Q: The target is called Secreted protein, and its sequence, possibly a single domain, is: MRVSREPLIFLDVDGPLIPFRERPGAPPGPPAPDPSGHPLIHRLDPEDGRRLLALDARLVWATTWMDTANELVAPRLGLPDLPVVPFPDDDGDDRIRGGGLHWKTMTLTRSAGGRPFVWLDDEITGADRRWVDGHHPGRALLHRVDPFTGLTDADLTLVGHWLSQVAADPPR

The starting minibinder is: MLSKEEIKKELELFVESFKFMIKKNPKNPPAYYYQLEKRVRKFLEDNGVDFSDDGKELFFEYLKKFR

Folding the sequences together gives this model.
């Protein structure tokens, strides 16, 4: 049995790590300029990075930020450079159909390569869960994060529990 | 639930963050436009704003500033 079949966690940025509104306790008024020039990056919470690193899984960027996540997001979260899922360039392909399959879903499943994986994203639907269940031979947790709060302790507790179950009963 | 003014301010920030990302990584302009539209729609709906009329007009007004 190969030791390198660690579970993966695919991380989105916009929503889970940069929520869609100011975090509670943020100062009123316009945010102070960030040296990056990004208008929302101040919403990152370093505790998210610490809590993600505490999980027993390999973190992977699954975000339209691509390599920029390592340049700008990872340092602010105290994360090392992470592998980046290489999403293909699409020039207007509409992946939202009546069935609602997310445009990341097939690429993430392929990138997992049969390994157990978690996907943290604000746009996951039941269609994504059904498709992955039918096409991924391993264990998967597709966990929707509320984009107005971002990642919470409850989200990470659920992920940690799932990872413990996978470790106790690994796929063959 | 956010007020209309708070919603407008957040939409402006979404558009500005999207503009930043296009400059930083120009390889995926269509994917970024699609993602912006989808996130704006979800944001408006979650805050009780119908995307069909007022929300759609506001969204396209801001989008035109980047084309």
């Amino acid at each position: 049995m190969r030791v390198s079949r660690e579970p993966l966690i695919f991380l989105d940025v916009d929503g889970p790590l940069i929520p869609f509104r100011e975090r509670p306790g943020a100062p009123p008024g316009p945010p102070a300029p960030d040296p990056s020039g990004h208008p929302l990056i101040h919403r990152l919470d370093p505790e998210d990075g610490r809590r993600l690193l505490a999980l027993d899984a390999r973190l992977v960027w699954a975000t339209t930020w691509m390599d920029t996540a390592n340049e700008l997001v990872a340092p602010r979260l105290g994360l090392p450079d992470l592998p980046v899922v290489p999403f293909p360039d699409d020039d207007g392909d509409d992946r939202i159909r009546g069935g609602g399959l997310h445009w990341k879903t097939m690429t993430l499943t392929r990138s997992a390569g049969g390994r157990p994986f978690v996907w943290l994203d604000d746009e996951i639907t039941g269609a994504d869960r059904r498709w992955v269940d039918g096409h991924h031979p391993g264990r998967a947790l597709l966990h929707r994060v509320d984009p107005f709060t971002g990642l919470t302790d409850a989200d990470l507790t659920l992920v940690g529990h799932w990872l413990s179950q996978v470790a106790a009963d690994p796929p063959r | 639930m956010l007020s209309k003014e708070e919603i407008k301010k957040e939409l402006e920030l979404f558009v500005e963050s999207f503009k930043f990302m296009i400059k930083k990584n120009p390889k995926n302009p269509p994917a970024y436009y699609y993602q912006l539209e989808k996130r704006v729609r979800k944001f408006l709906e979650d805050n009780g704003v119908d995307f069909s009329d007022d929300g759609k007009e506001l969204f396209f007004e801001y989008l035109k500033k980047f084309r």

A: All structures and binding outcomes here are predictions, with no experimental backing.

Q: If the binder carried F20Y, M21T and K38I, would its binding get stronger?

A: No, it is predicted to weaken. Binder Y20 adds a hydrogen bond to the target's S36 backbone, and I38 settles against target E123, but T21 largely loses methionine's contact with target W65. Threonine may be too short there, though no substitution can be blamed individually.

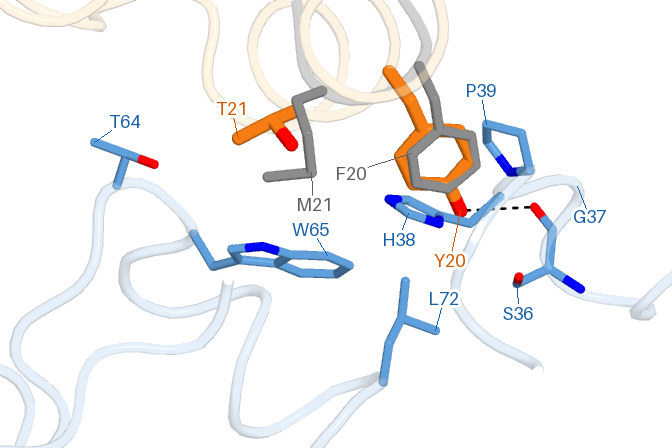
F20Y and M21T, with old side chains gray and new ones orange, beside target S36, H38 and W65 in blue. These views use one predicted model apiece and draw its polar contacts as dashes; a bond that most other predictions lack is treated as absent in the text.

Q: Consider L2A with N25H. Does the pair raise, lower or preserve binding?

A: It raises predicted binding, and this variant becomes the running best. Binder position 2 hardly engages the target either way. N25 has no stable contact, whereas H25 hydrogen-bonds to target T68 and the W65 backbone and rests against M66. Histidine's polar ring, able to both bond and pack, is the likelier contributor.

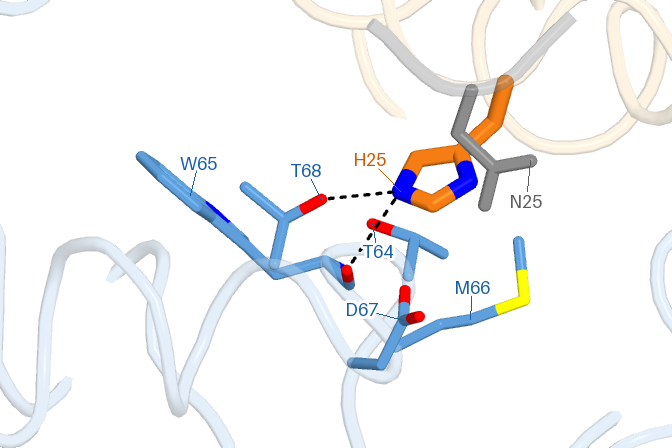
N25H beside target W65, M66 and T68.

Q: True or false: R39F would cost the binder some binding.

A: True, predicted binding drops. Both side chains lie against target D14 and F20, but only arginine forms a salt bridge with D14, so the lost charge probably matters.

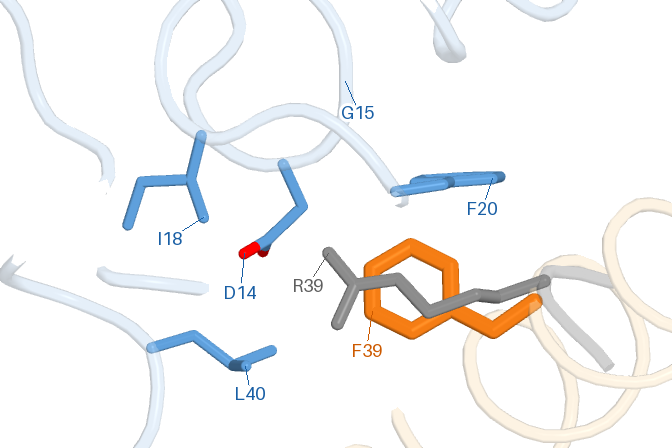
R39F beside target D14 and F20.

Q: Is the variant with L13M and K24H a stronger binder than the running best?

A: No, it is modelled as weaker. Binder M13 keeps leucine's contact with target L40 and adds P31 and P39. However, H24 loses lysine's salt bridge to target E71 and only grazes T68, which may outweigh the extra packing.

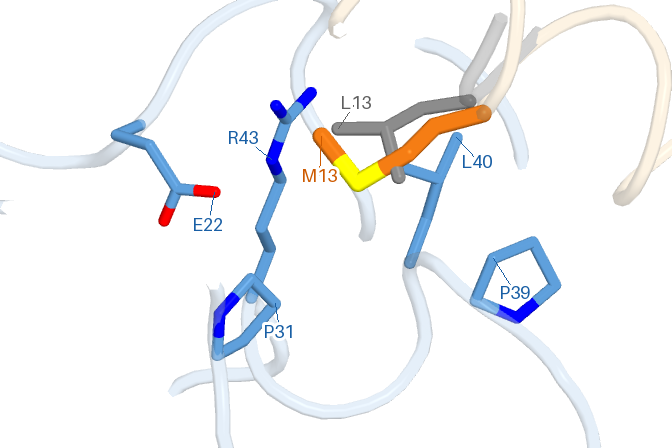
L13M beside target P31, P39 and L40.

Q: Compared with the running best, does Y32L improve binding?

A: No, computed binding is on a par, so Y32 stays. Leucine still sits against target T64 but lacks tyrosine's hydrogen bond to its backbone, suggesting that this bond is dispensable.

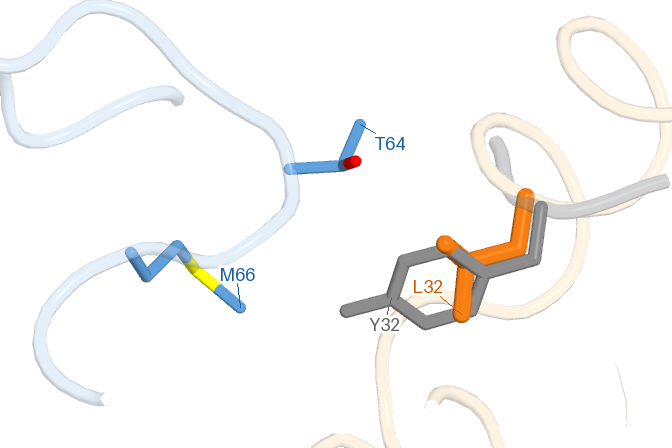
Y32L beside target T64 and M66.

Q: Would carrying E16L, K24F and R39M strengthen binding?

A: No, it is expected to weaken. Binder position 16 touches target P39 either way. F24 and M39 keep some packing but give up the salt bridges to target E71 and D14, respectively. Nonpolar side chains seem poor partners for these acidic sites.

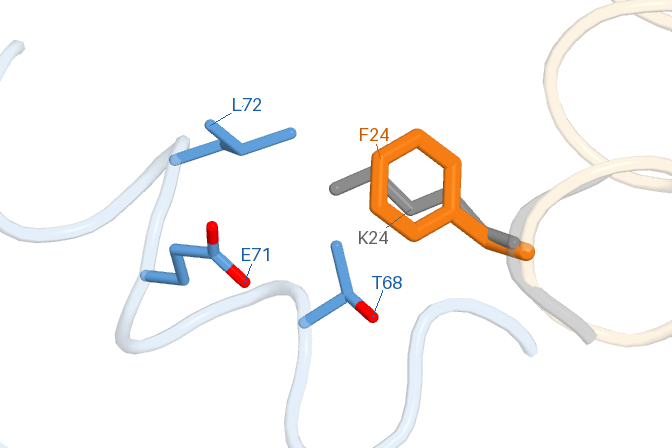
K24F beside target T68, E71 and L72.

Q: Take F14L with E16V. Does binding rise, fall or hold?

A: It falls in the prediction. V16 preserves the contact with target P39. Binder F14 nestles against target F20 and L40, while the smaller leucine only brushes L40, so looser hydrophobic packing is a plausible cause.

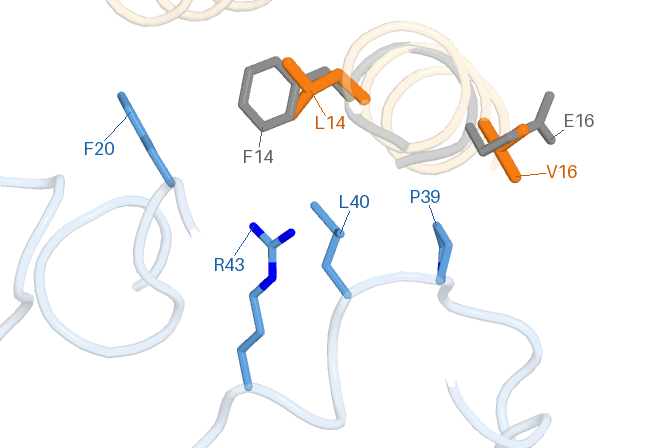
F14L and E16V beside target F20, P39 and L40.

Q: True or false: N28R would sacrifice some binding.

A: False; it gains predicted binding and joins the running best. From the binder's loop, asparagine scarcely reaches target M66 and D89. Arginine lies against both and hydrogen-bonds to the P88 backbone. Its length and positive charge appear to suit this acidic target loop.

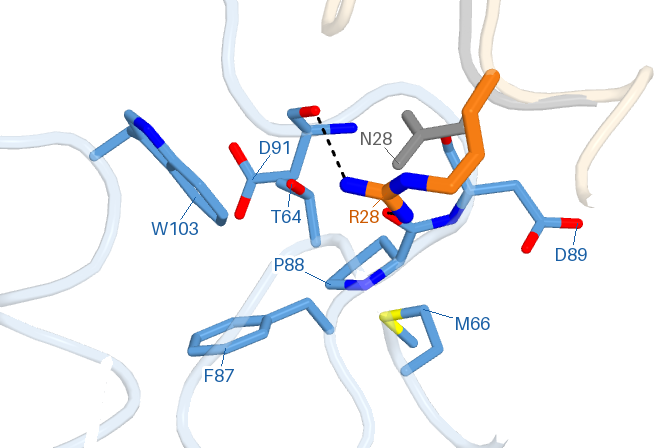
N28R beside target M66, P88 and D89.

Q: Does the variant with S17H and R39F bind more strongly than the running best?

A: No, it is predicted to be equivalent, and neither substitution is kept. F39 again loses the salt bridge to target D14. Where binder S17 touches target P39 and L40, H17 hydrogen-bonds to D14 and H38 and leans on W65. Since R39F alone weakens an earlier design in the predictions, histidine may be compensating.

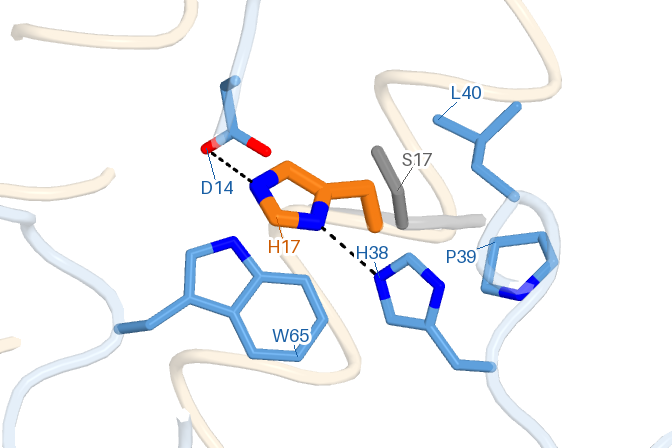
S17H beside target D14, H38 and W65.

Q: Does Y34R improve on the running best?

A: No, modelled binding declines. Arginine gains a salt bridge to target D91 but gives up tyrosine's packing against D93 and D94. The ring's fit seems worth more here than a new charge pair, even on an acidic surface.

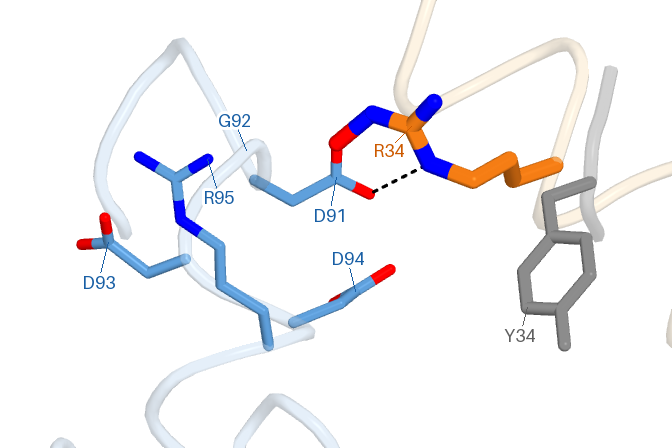
Y34R beside target D91, D93 and D94.

Q: If the binder carried F14S, R28A and Y32W, would it bind more tightly?

A: No, it is predicted to be far weaker. Binder S14 loses target F20, and A28 loses target M66, P88 and D89. W32 stays against target T64 without the backbone hydrogen bond, and binder K38's salt bridge to target E123 also disappears. Trimming large side chains at separate patches probably compounds the damage.

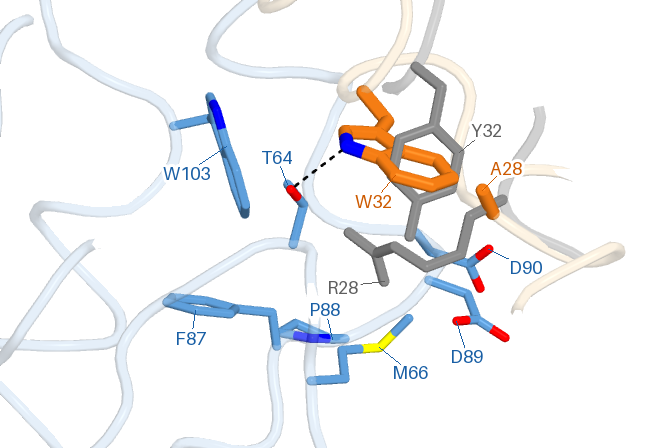
R28A and Y32W beside target T64, M66, P88 and D89.

Q: Consider F14L alone. Does it raise, lower or preserve binding?

A: It lowers computed binding. Phenylalanine meets target F20, while leucine finds no lasting contact, and binder D46 also loses its salt bridge to target R21. The aromatic ring apparently supplies reach that leucine lacks.

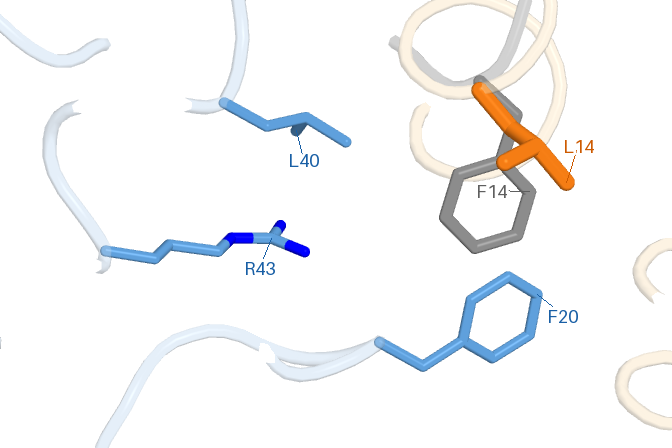
F14L beside target F20, L40 and R43.

Q: True or false: E16N, Y34F and R39Y together would cost some binding.

A: True, the prediction shows a loss. N16 still touches target P39, but F34, lacking the hydroxyl, leaves target D93 and only skims D94. Y39 trades the salt bridge with target D14 for a hydrogen bond to its backbone. Either aromatic substitution could be responsible.

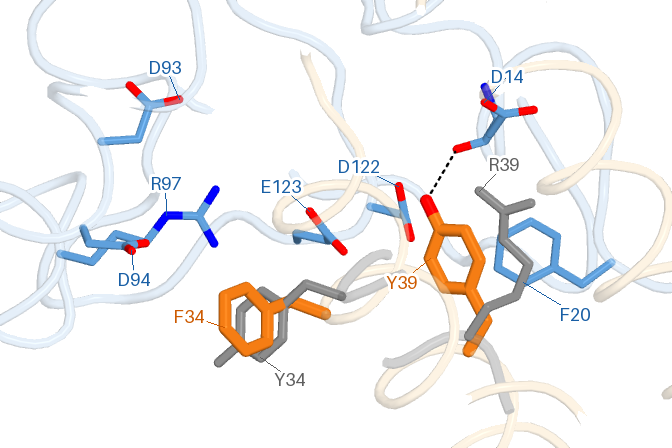
R39Y and Y34F beside target D14, F20, D93 and D94.

Q: Is the variant with K24F, R28K and F43I stronger than the running best?

A: No, it is modelled as much weaker. I43 keeps target F148 and adds target F20, but F24 forfeits the salt bridge to target E71. K28, though still positive, loses target M66 and the P88 backbone and barely reaches D89 and D90. Charge alone seems unable to reproduce arginine's contacts.

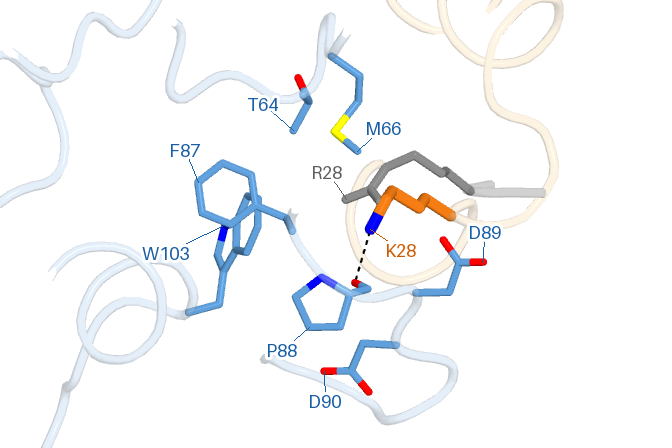
R28K beside target M66, P88, D89 and D90.

Q: Against the running best, do S17H, F43T and D46E improve binding?

A: Yes, predicted binding improves, and all three are carried forward. Where serine touches target P39 and L40, H17 hydrogen-bonds to H38 and fits against L40 and W65. T43 retains target F148, while the longer E46 keeps the salt bridge to target R21 and adds packing against it. Histidine may fill its site better, but its share is not isolated.

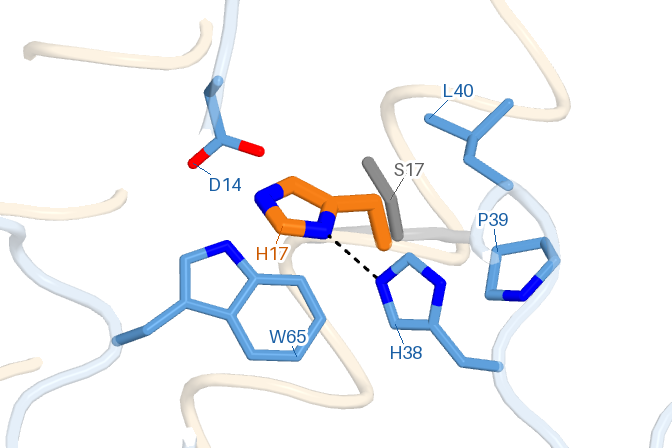
S17H beside target H38, L40 and W65.

Q: Would E16N, R28L and A31Q make binding stronger?

A: No, it is expected to weaken. N16 keeps target P39, and position 31 exchanges target G92 for W103 and a hydrogen bond to the P88 backbone. Binder R28 by now bonds to the backbone of target F87, P88 and D91 and forms a salt bridge with D89. Leucine merely grazes target M66, a loss that Q31 may not offset.

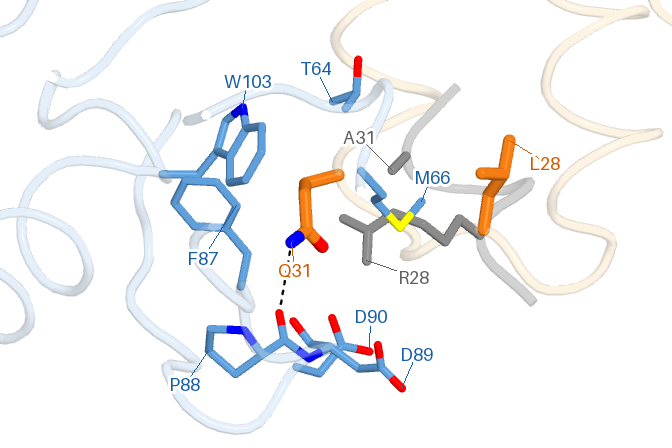
R28L and A31Q beside target M66, P88, D89 and W103.

Q: Take R28S with Y32W. Does binding rise, fall or hold?

A: It holds in the prediction, and the running best is unchanged. S28 loses arginine's network with the target loop, and W32 loses the hydrogen bond to target T64. Binder P29 and P30 newly meet target W103, which might compensate, but the contacts do not fully explain this result.

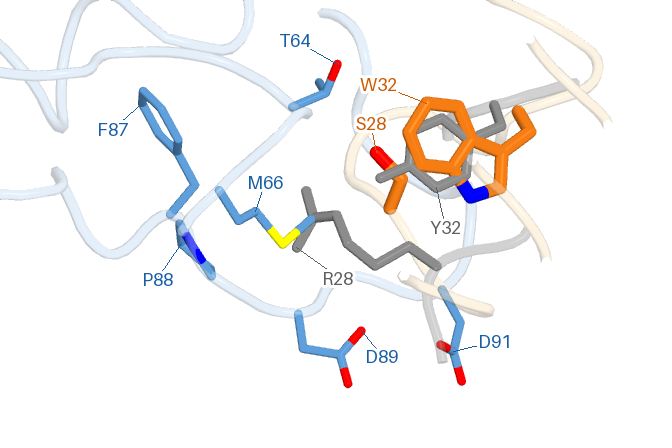
R28S and Y32W beside target T64, M66 and D89.

Q: True or false: E46P would cost the binder some binding.

A: True, and the predicted loss is large. Proline still touches target F148 but loses glutamate's salt bridge and packing with R21. It may also distort the binder's second helix, which would fit binder E37 losing target R95 and binder K42 losing target F148.

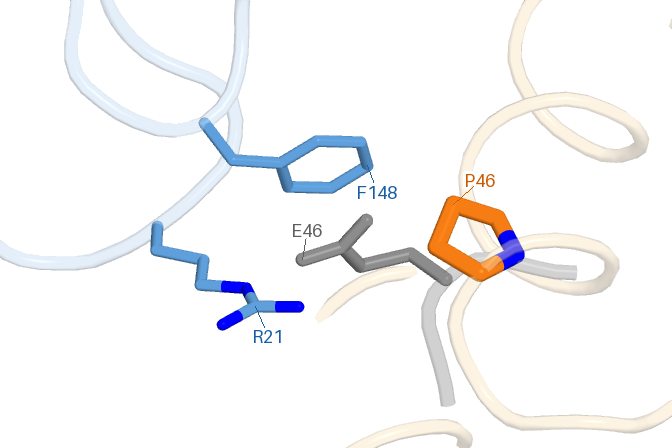
E46P beside target R21 and F148.

Q: Which design is best overall?

A: The one carrying L2A, S17H, N25H, N28R, F43T and D46E, which has a confidently modelled interface and is predicted to bind far better than the start. Its sequence is: MASKEEIKKELELFVEHFKFMIKKHPKRPPAYYYQLEKRVRKTLEENGVDFSDDGKELFFEYLKKFR

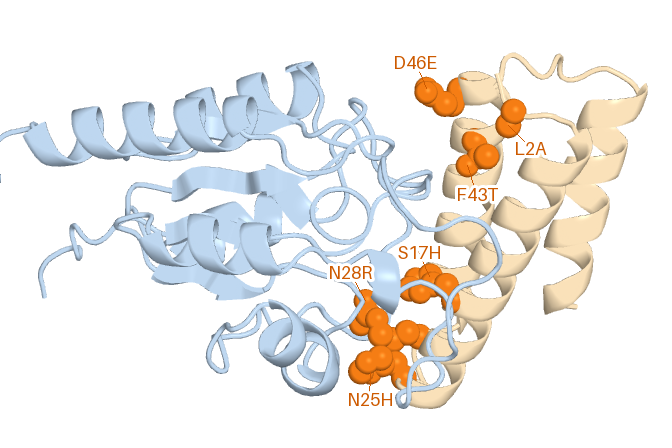
The final complex, with the target pale blue, the binder pale orange and side chains that differ from the start as orange spheres.

Q: What does this target want from a binder?

A: The predictions favor rings that fit their sites: phenylalanine at binder position 14 against target F20 and L40, and tyrosine at 34 along target D93 and D94. Histidines that both pack and hydrogen-bond also look useful, at 17 by target H38 and at 25 by target W65 and T68, though neither is tested alone.

They also favor salt bridges from binder K24, R39 and E46 to target E71, D14 and R21, respectively. Arginine suits position 28, reaching the target loop around D89, although serine there is tolerated alongside W32. Position 32 accepts leucine as well as tyrosine.

The predictions argue against shrinking binder F14, replacing Y34 with arginine, trading those salt bridges for nonpolar contact, or putting proline in the helix at position 46.